# Reading a polar helix edge: designing a minibinder for TipAS

The most distinctive residue at this site is a phenylalanine. It sits on a helix of the target, with a serine just before it and a lysine one turn earlier, so a greasy ring, a small polar group and a positive charge lie close together. The target is the TipAS antibiotic-recognition domain-containing protein from *Leuconostoc gelidum*, and the binder is a small helical protein of 90 residues.

Target sequence: MKYSKKQRTKNKTELIEKYDKDTVIQSFLNLEKLSNSEVNAMKKIEDEIFKSLYKLITEEIEINSSLGKKIYHYHKKWLSFSIENISSSMHKEIVRLYVYDHRFSKYYVYRNINMSQSLLDIVHFFQNNNFKFSKF

Starting binder sequence: MSFDLTDEEKELLEEVTDEQLDRFEEIVDEYLDARDEIHEEADEMSDEEARERLKELNDETEEKFAEALPIPPYMRFPAVEERARREAEQ

Folding the sequences together gives this model.
């Protein structure tokens, strides 16, 4: 069932705003409940994201690559420790905070390179092209 | 903020072997695969059942960590970082 173009745009905006607020609150609550096993796993994933993203940027590797795909999936998995059932739109909006919100602008600075725009470009690319993923 | 380890903690890190760290990281990968499997099956179980399975997995994984890398949990990632730092200096 399709709504009018104006109604669909309004509903989409309201869902994104609501979802972002609930996501922040739930992330705060979930981080306080992490086990040592979960923290260790998150740290390993985070380290691999940073090293892979640094390599992709400095070696000028294309986003449409196995490394780009790994970065996309690893960052989504990293968020899954704090956000249950993370949607594609939530994933994208969170990464937009790293780029556009000054409170988060240092989060993805690594070896004097701000990697946040590259991460956003990766997320944007794979979400626009990931409809062909198998549900395996 | 870097973590300042005591002399006793630094001495513990000096006794950690590459084989212990390799096993630790292998266990992390096994944990992640098992966690993914639980999430893939979540639609076929209640929320309470899924949480219970995740708790069991977390507990089992901690036992494996403690056996493979017998240092306090808060020191495990510092040990990984120290190996990476030494390798970068070569």
């Amino acid at each position: 069932m399709k709504y009018s173009k104006k109604q669909r745009t309004k509903n989409k905006t309201e869902l994104i705003e609501k979802y972002d607020k609930d996501t922040v609150i739930q992330s705060f609550l979930n981080l306080e409940k992490l086990s040592n096993s979960e923290v260790n796993a998150m740290k390993k994933i985070e380290d691999e994201i940073f090293k892979s993203l640094y390599k992709l940027i400095t070696e000028e590797i294309e986003i449409n690559s196995s490394l780009g795909k790994k970065i996309y999936h690893y960052h989504k998995k990293w968020l899954s420790f704090s956000i249950e059932n993370i949607s594609s739109s939530m994933h994208k909006e969170i990464v937009r905070l790293y780029v556009y919100d000054h409170r988060f602008s240092k989060y993805y600075v690594y070896r004097n390179i701000n990697m946040s725009q590259s991460l956003l470009d990766i997320v944007h690319f794979f979400q626009n092209n990931n409809f062909k993923f198998s549900k395996f | 903020m870097s973590f300042d380890l005591t002399d006793e903690e630094k001495e513990l890190l000096e006794e950690v072997t590459d084989e212990q760290l390799d096993r630790f990281e292998e266990i992390v990968d096994e944990y992640l695969d098992a966690r993914d499997e639980i999430h893939e099956e979540a639609d076929e179980m209640s929320d309470e059942e899924a949480r219970e399975r995740l708790k069991e997995l977390n507990d089992e994984t901690e036992e494996k960590f403690a056996e493979a890398l017998p240092i306090p949990p808060y020191m495990r990632f510092p040990a990984v970082e120290e190996r990476a730092r030494r390798e970068a200096e070569q």

That phenylalanine is F81, and its neighbors are S80 and K77. Nearby, a second stretch of the target runs from S35 through N36, S37 and E38 to N40, A41, K43, K44 and I45. It is mostly polar, with a small hydrophobic patch at A41 and I45.

The starting binder covers this surface mainly with helix 2. Its R35 hydrogen-bonds to S80 and lies against F81, its D29 and D36 pair with the target's K44 and K77, and its L32 rests on A41 and I45. Helices 3 and 4 cover N36, S37, E38 and K43.

Structures and binding changes alike are computed here; nothing was measured. Each design below is compared with the incumbent, the best design so far.

## E25S/D36N

Following E25S/D36N, this binder is predicted to bind the target more weakly. Both mutations are on helix 2. In the incumbent, D36 forms a salt bridge with the target's K77, while E25 only grazes K44. The variant has no pose reliable enough to show new contacts. Asparagine is close to aspartate in size but carries no charge, so losing the K77 pairing is a plausible reason. The incumbent stays.

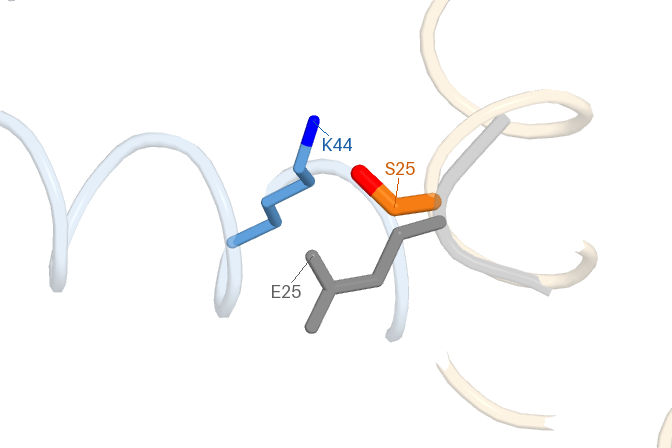
Close-up of E25S near the target's K44, with the old side chain gray, the new one orange and the target blue, the variant laid onto the earlier design's pose. The close-ups each come from a single predicted structure, whose polar contacts are dashed; a bond that most other predictions lack is treated as absent in the text.

## R35A/P73D

With R35A/P73D, this binder is predicted to grip the target worse. R35, on helix 2, hydrogen-bonds to both the side chain and the backbone of the target's S80 and covers F81. P73, on helix 4, rests against N36. The variant's pose is too uncertain to read. Alanine is too short and nonpolar to replace arginine's hydrogen bonds, which probably matters, though P73D may contribute as well. The incumbent is kept.

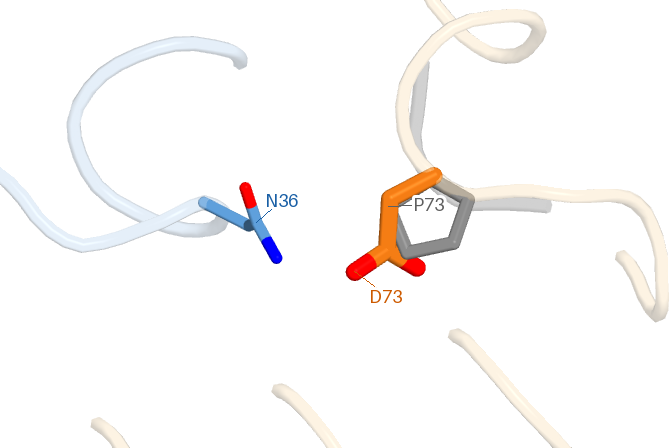
Close-up of P73D near the target's N36, with the variant laid onto the earlier design's pose.

## R35E/E62G

The R35E/E62G variant is predicted to bind the target less tightly than the incumbent. R35 is again the residue holding S80 and F81, and E62 on helix 3 lightly touches the target's N36 and S37. No dependable pose emerges for the pair. Glutamate reverses arginine's charge, and glycine removes the side chain at 62 altogether. Losing the S80 contacts is the likelier problem, but the two mutations are not separated. The incumbent remains in place.

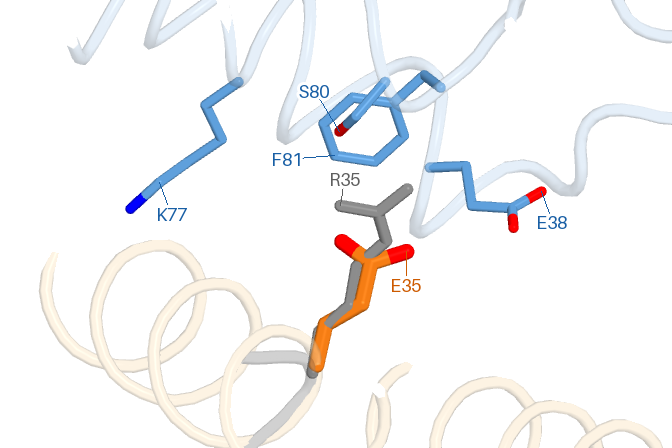
Close-up of R35E near the target's E38, K77, S80 and F81, with the variant laid onto the earlier design's pose.

## R76H/F77H

The expected consequence of R76H/F77H is strengthened binding. Both positions are on helix 4. R76 makes only slight contact with the target's N40, whereas H76 hydrogen-bonds to N36. At the next position, H77 stays against K43, as F77 did.

Elsewhere, the binder's Y31 gains contact with S37 and E62 gains a hydrogen bond to N36, while N58 loses its hydrogen bond to E38. The new H76 bond may help, since histidine suits a polar neighbor, but the mutations came together. This design becomes the incumbent.

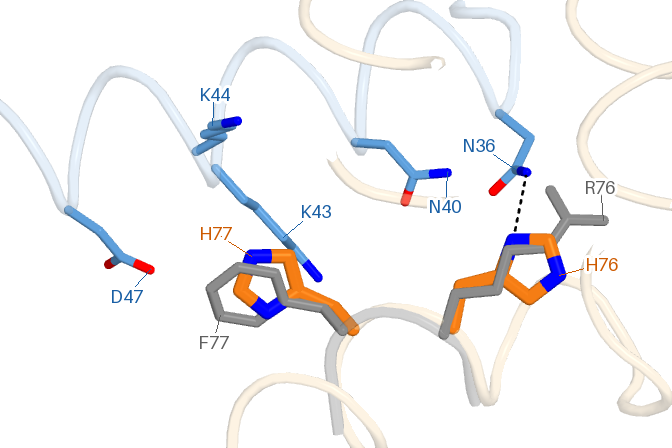
Close-up of R76H and F77H near the target's N36, N40, K43, K44 and D47, with the old binder laid onto the new pose.

## K55R/F65M/P73N

Following K55R/F65M/P73N, this binder is predicted to bind the target far more strongly. On helix 3, position 55 makes no steady contact with the target before or after. F65 rests on the target's S37 and N40; M65 covers N36 and S37 instead. On helix 4, N73 stays against N36, where P73 was.

There is some exchange nearby: N58 recovers its hydrogen bond to E38 and V28 reaches N40, but E62 gives up hydrogen bonds to N36 and S37. Methionine keeps the position hydrophobic without an aromatic ring, and asparagine puts a polar group beside a polar residue. Both seem compatible with this edge, yet the contacts don't explain so large a gain. All three mutations carry forward.

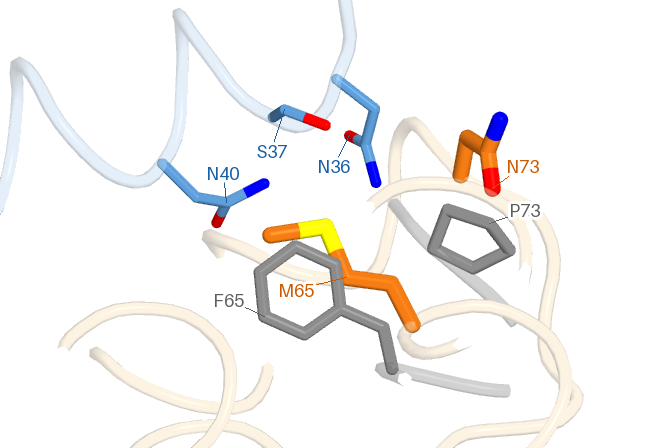
Close-up of F65M and P73N near the target's N36, S37 and N40.

## E62Q/N73P

With E62Q/N73P, this binder is predicted to grip the target far worse. In the incumbent, E62 hydrogen-bonds to the backbone of the target's N36 and rests against that residue, which N73 also touches from helix 4. The variant yields no trustworthy pose. Glutamine is similar in size to glutamate but neutral, and proline takes away asparagine's polar side chain. Either loss could matter at this polar spot, and this design can't tell them apart. The incumbent holds.

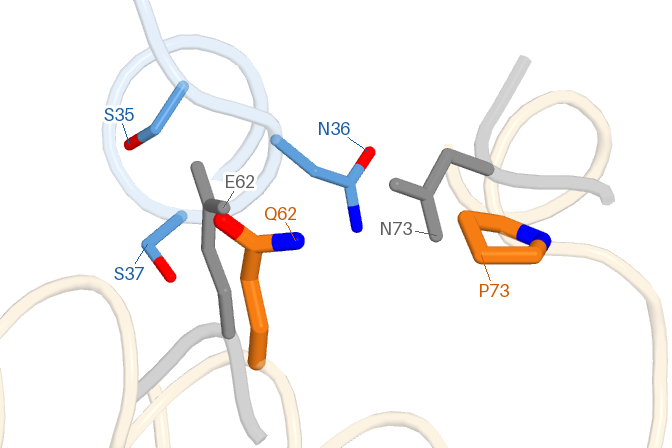
Close-up of E62Q and N73P near the target's S35, N36 and S37.

## R35G/N58F/N73F

The R35G/N58F/N73F variant is predicted to bind the target far less tightly than the incumbent. R35 holds S80 and F81. N58, on helix 3, hydrogen-bonds to S37 through its backbone and also to E38, and N73 sits against N36. The model isn't sure where the variant binds. Glycine has no side chain with which to replace arginine's contacts, and the two phenylalanines put bulky, greasy rings beside polar target residues. The blame can't be divided among the three. The incumbent is unchanged.

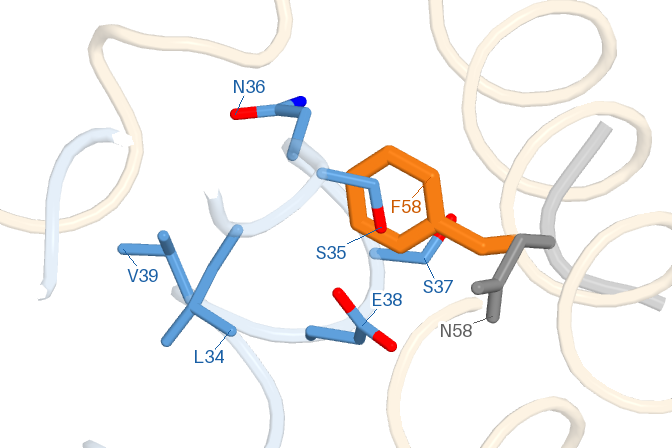
Close-up of N58F near the target's L34, S35, N36, S37, E38 and V39, with the variant laid onto the earlier design's pose.

## R35V/D43Q

The expected consequence of R35V/D43Q is much weaker binding. Here the new contacts can be read: V35 no longer touches the target steadily, so the hydrogen bonds to S80 and the cover over F81 are gone. D43, near the end of helix 2, had only a faint contact with the target's K135, and Q43 has none. Y31 gains contact with E38, evidently without compensating. Valine is short and nonpolar, so the loss at 35 is the more likely cause. The incumbent stands.

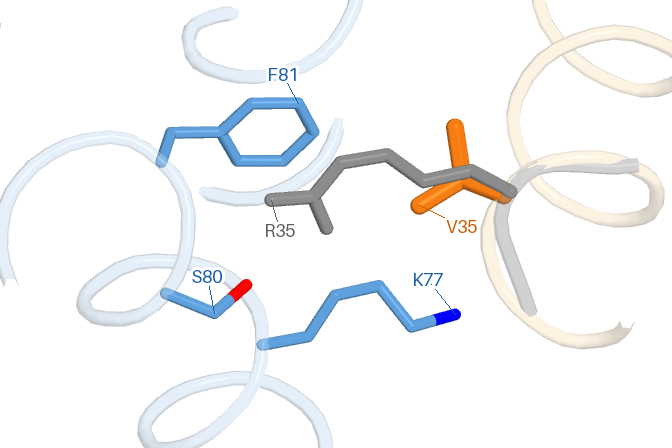
Close-up of R35V near the target's K77, S80 and F81.

## L32F/R35Q

Following L32F/R35Q, this binder is predicted to bind the target far more weakly. L32 sits on helix 2 against the target's A41 and I45, the small hydrophobic patch, and R35 holds S80 and F81. The variant's contacts can't be read with confidence. Phenylalanine is hydrophobic like leucine but bulkier, and glutamine is polar like arginine but shorter and uncharged. Neither seems a close enough substitute, though their effects are not isolated. The incumbent is retained.

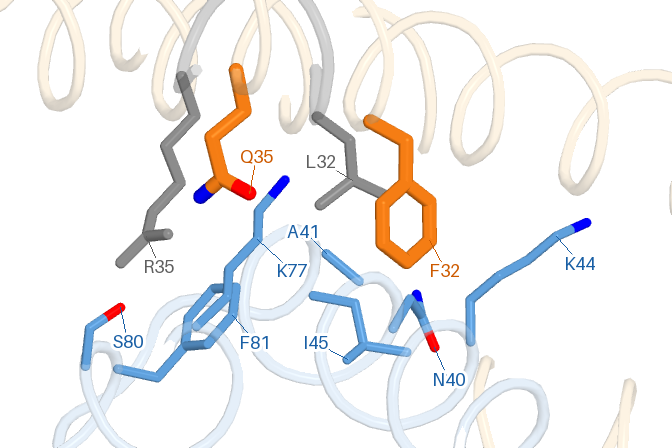
Close-up of L32F and R35Q near the target's N40, A41, K44, I45, K77, S80 and F81.

## D36E/E62Q

With D36E/E62Q, this binder is predicted to grip the target far worse. E36 keeps the negative charge but only brushes the target's K77, without the salt bridge D36 makes. Q62 still hydrogen-bonds to the backbone of N36, and its own backbone gains a hydrogen bond to S37.

The damage also shows elsewhere: Y31 leaves F81, and R51 loses its salt bridge with E84. The longer glutamate apparently doesn't fit the K77 pairing as aspartate does, but Q62 may share the blame. The incumbent keeps its place.

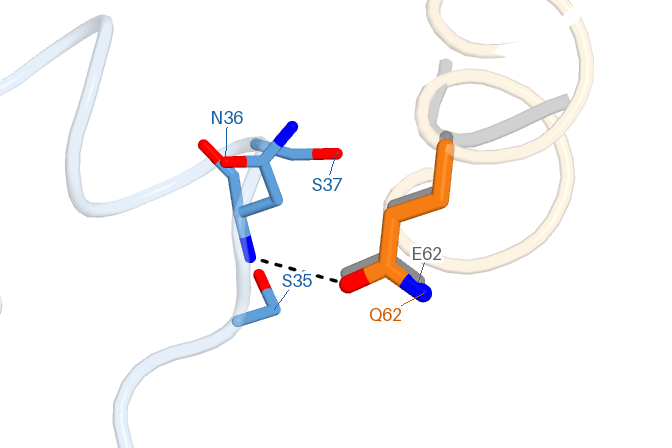
Close-up of E62Q near the target's S35, N36 and S37.

## A42D/H76L

The A42D/H76L variant is predicted to bind the target far less tightly than the incumbent. A42, on helix 2, rests against the target's K135 and F136, while H76 on helix 4 hydrogen-bonds to N36. No new contacts can be trusted in the variant. Leucine can't make a side-chain hydrogen bond, and aspartate brings a charge to a spot beside an aromatic ring. Both changes look unfavorable, but their shares are unknown. The incumbent goes on.

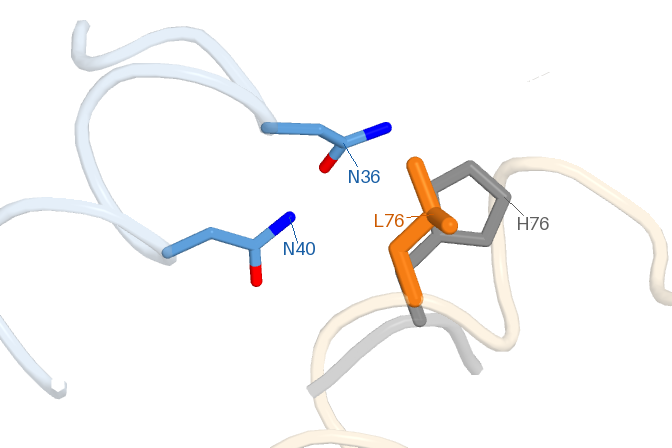
Close-up of H76L near the target's N36 and N40.

## D29K/Y31L/R51Q

The expected consequence of D29K/Y31L/R51Q is much weaker binding. In the incumbent, D29 pairs with the target's K44, Y31 spans S37, A41 and F81, and R51 on helix 3 pairs with E84. The variant's pose is unresolved. K29 would set a positive charge near another positive charge, and Q51 has no charge to offer E84. Y31L also removes an aromatic ring, so the drop can't be assigned to one mutation. The incumbent survives.

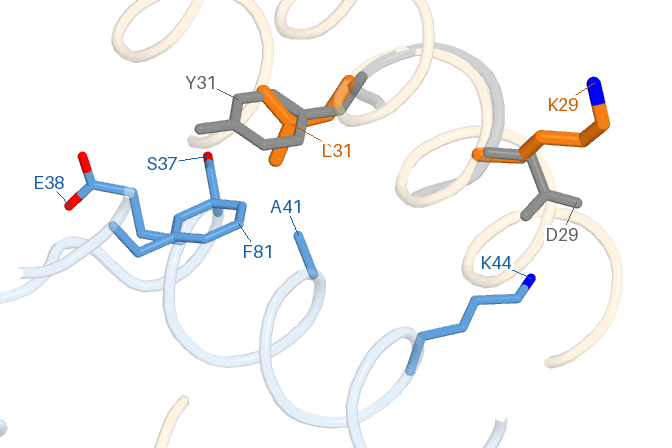
Close-up of D29K and Y31L near the target's S37, E38, A41, K44 and F81, with the variant laid onto the earlier design's pose.

## D29Y/L32E/N58R

Following D29Y/L32E/N58R, this binder is predicted to bind the target far more weakly. The binder also takes up a different pose. Y29 has no steady contact, E32 only skims the target's N130 and K132, and R58 moves to S88 and Q127, hydrogen-bonding to the backbone of Q127.

The original D29 pairing with K44 and the L32 contact with A41 and I45 are both gone. Swapping a hydrophobic leucine for a charged glutamate is a likely contributor. Because the whole pose changes, this says little about R58 at the original site. The incumbent carries on.

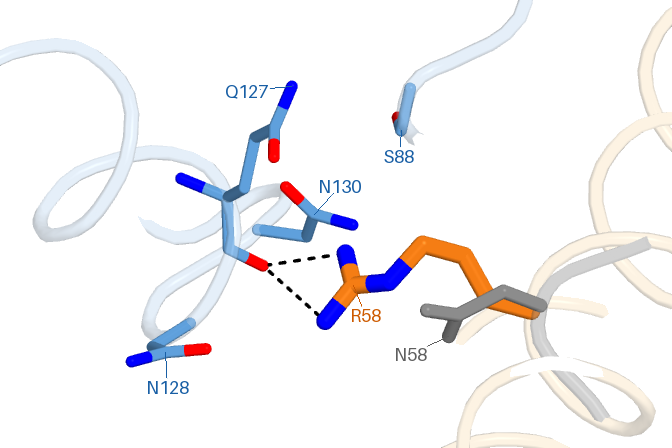
Close-up of N58R near the target's S88, Q127, N128 and N130, with the old binder laid onto the new pose.

## F24H/R51L

With F24H/R51L, this binder is predicted to grip the target far worse. F24 lies near the start of helix 2 and covers the target's N40, and R51 pairs with E84. The replacement contacts remain unclear. Leucine has no charge with which to answer E84, which may account for part of the loss. Histidine is smaller and more polar than phenylalanine, but its effect can't be separated here. The incumbent is still the reference.

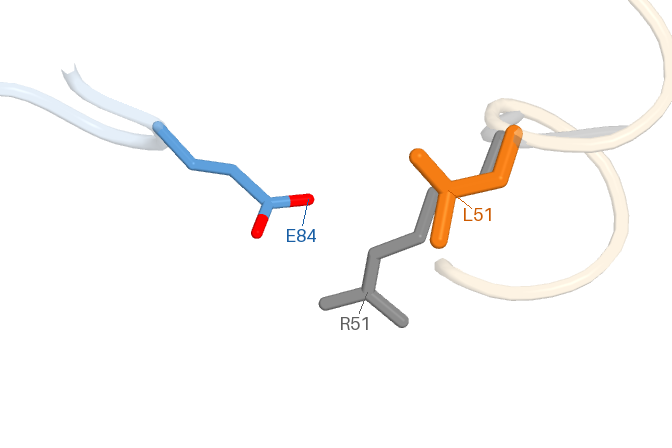
Close-up of R51L near the target's E84, with the variant laid onto the earlier design's pose.

## R35M/E62Y

The R35M/E62Y variant is predicted to bind the target far less tightly than the incumbent. Methionine is long, but it lacks the charge and hydrogen-bonding groups that R35 brings to S80. Tyrosine replaces the small acidic group of E62, which hydrogen-bonds to the backbone of the target's N36, with a bulky ring. With no firm pose for the variant, the loss of polar contacts at both places is a reasonable but untested explanation. The incumbent stays put.

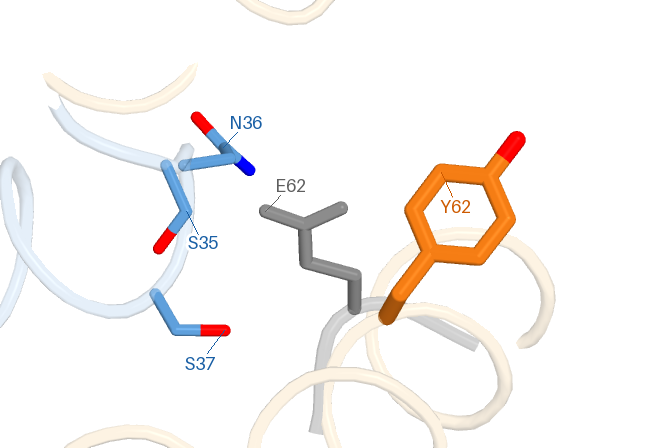
Close-up of E62Y near the target's S35, N36 and S37, with the variant laid onto the earlier design's pose.

## N58R/E62D

The expected consequence of N58R/E62D is strengthened binding. On helix 3, N58 hydrogen-bonds to the target's E38 and, through its backbone, to S37. R58 stays against E38 and forms a salt bridge with it. E62 bonds to the backbone of N36; the shorter D62 instead hydrogen-bonds to S37, through both that residue's side chain and its backbone.

Y31 also gains contact with E38. A positive arginine facing a negative glutamate is a sensible source of the gain, though D62 may deserve some credit. Both mutations carry forward into a new incumbent.

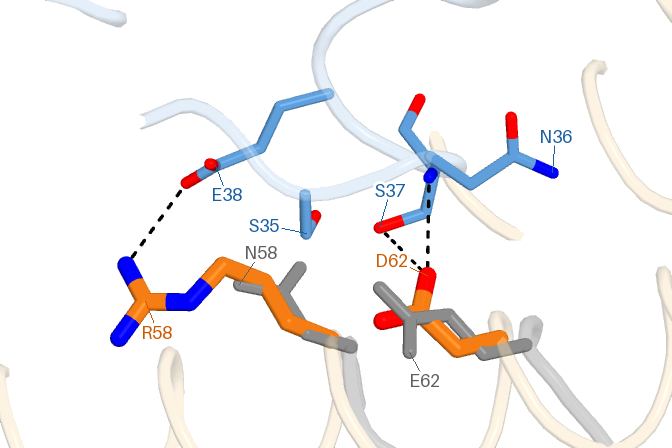
Close-up of N58R and E62D near the target's S35, N36, S37 and E38.

## D29R/R35Q/R51M

Following D29R/R35Q/R51M, this binder is predicted to bind the target far more weakly. The pose shifts. R29 makes no steady contact, so the K44 pairing is lost, and Q35 just grazes K77 and F81 without bonding to S80. M51 finds the target's F136 but gives up the salt bridge with E84. Y31 drops both E38 and F81. Losing several charged and polar contacts together fits the result, without ranking the three mutations. The incumbent persists.

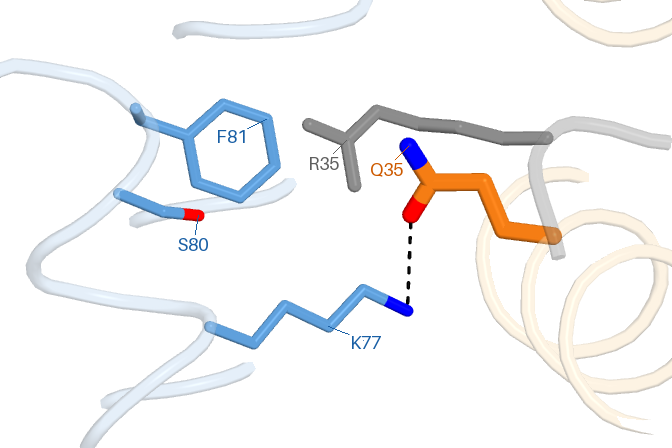
Close-up of R35Q near the target's K77, S80 and F81.

## D47N/D62L

With D47N/D62L, this binder is predicted to grip the target far worse. Both residues are on helix 3. D47 forms a salt bridge with the target's K135, and D62 hydrogen-bonds to S37. The variant's pose can't be relied on. Asparagine lacks the charge to pair with K135, and leucine offers no hydrogen bond to S37. Both losses point the same way, but neither is isolated. The incumbent is not replaced.

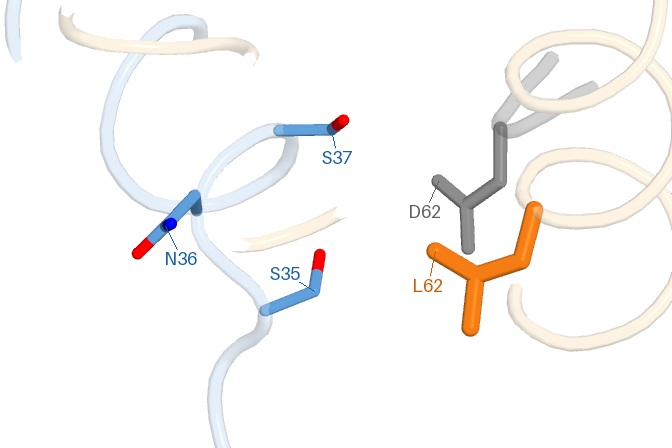
Close-up of D62L near the target's S35, N36 and S37.

## The best design

The best design overall is the one that gained N58R/E62D. It also carries K55R, F65M, P73N, R76H and F77H, and is predicted to bind far more strongly than the starting binder.

Final binder sequence: MSFDLTDEEKELLEEVTDEQLDRFEEIVDEYLDARDEIHEEADEMSDEEARERLRELRDETDEKMAEALPIPNYMHHPAVEERARREAEQ

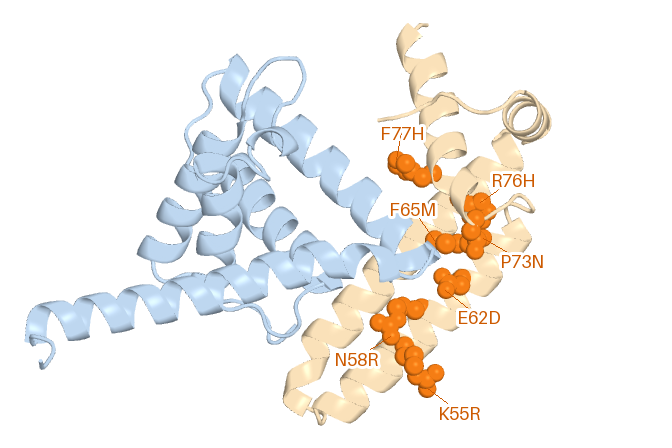
The whole final complex, with the target pale blue, the binder pale orange and the side chains that differ from the start shown as orange spheres.

## What this target wants from a binder

The predictions favor a helix 2 that keeps its charges and its hydrophobic core. Position 35 should stay arginine, to hold S80 and cover F81: alanine, glutamate, glycine, valine, glutamine and methionine all appear in weaker designs, though always with other mutations. Aspartate is favored at 29, facing K44, and at 36, facing K77. Even glutamate fails to keep the K77 salt bridge. Leucine at 32 suits the patch at A41 and I45, and Y31 links that patch to F81 and the polar edge.

On helix 3, an acidic side chain looks best at 62, beside N36 and S37. Glutamate and aspartate both appear in incumbents, while glycine, glutamine, tyrosine and leucine appear only in weaker designs. Arginine at 58 can pair with E38, provided the binder keeps its pose. Arginine at 51, facing E84, and aspartate at 47, facing K135, also seem worth keeping. Methionine at 65 is compatible with N36 and S37.

On helix 4, asparagine at 73 and histidine at 76 put polar groups beside N36, and histidine at 77 is tolerated against K43. Their individual contributions remain unproven.

What the predictions advise against is removing a charge that has a partner, reversing it, or setting greasy bulk against the polar edge around N36 and S37. Since every design combined mutations, these are well-supported leanings rather than settled rules, and testing the mutations singly would sharpen them.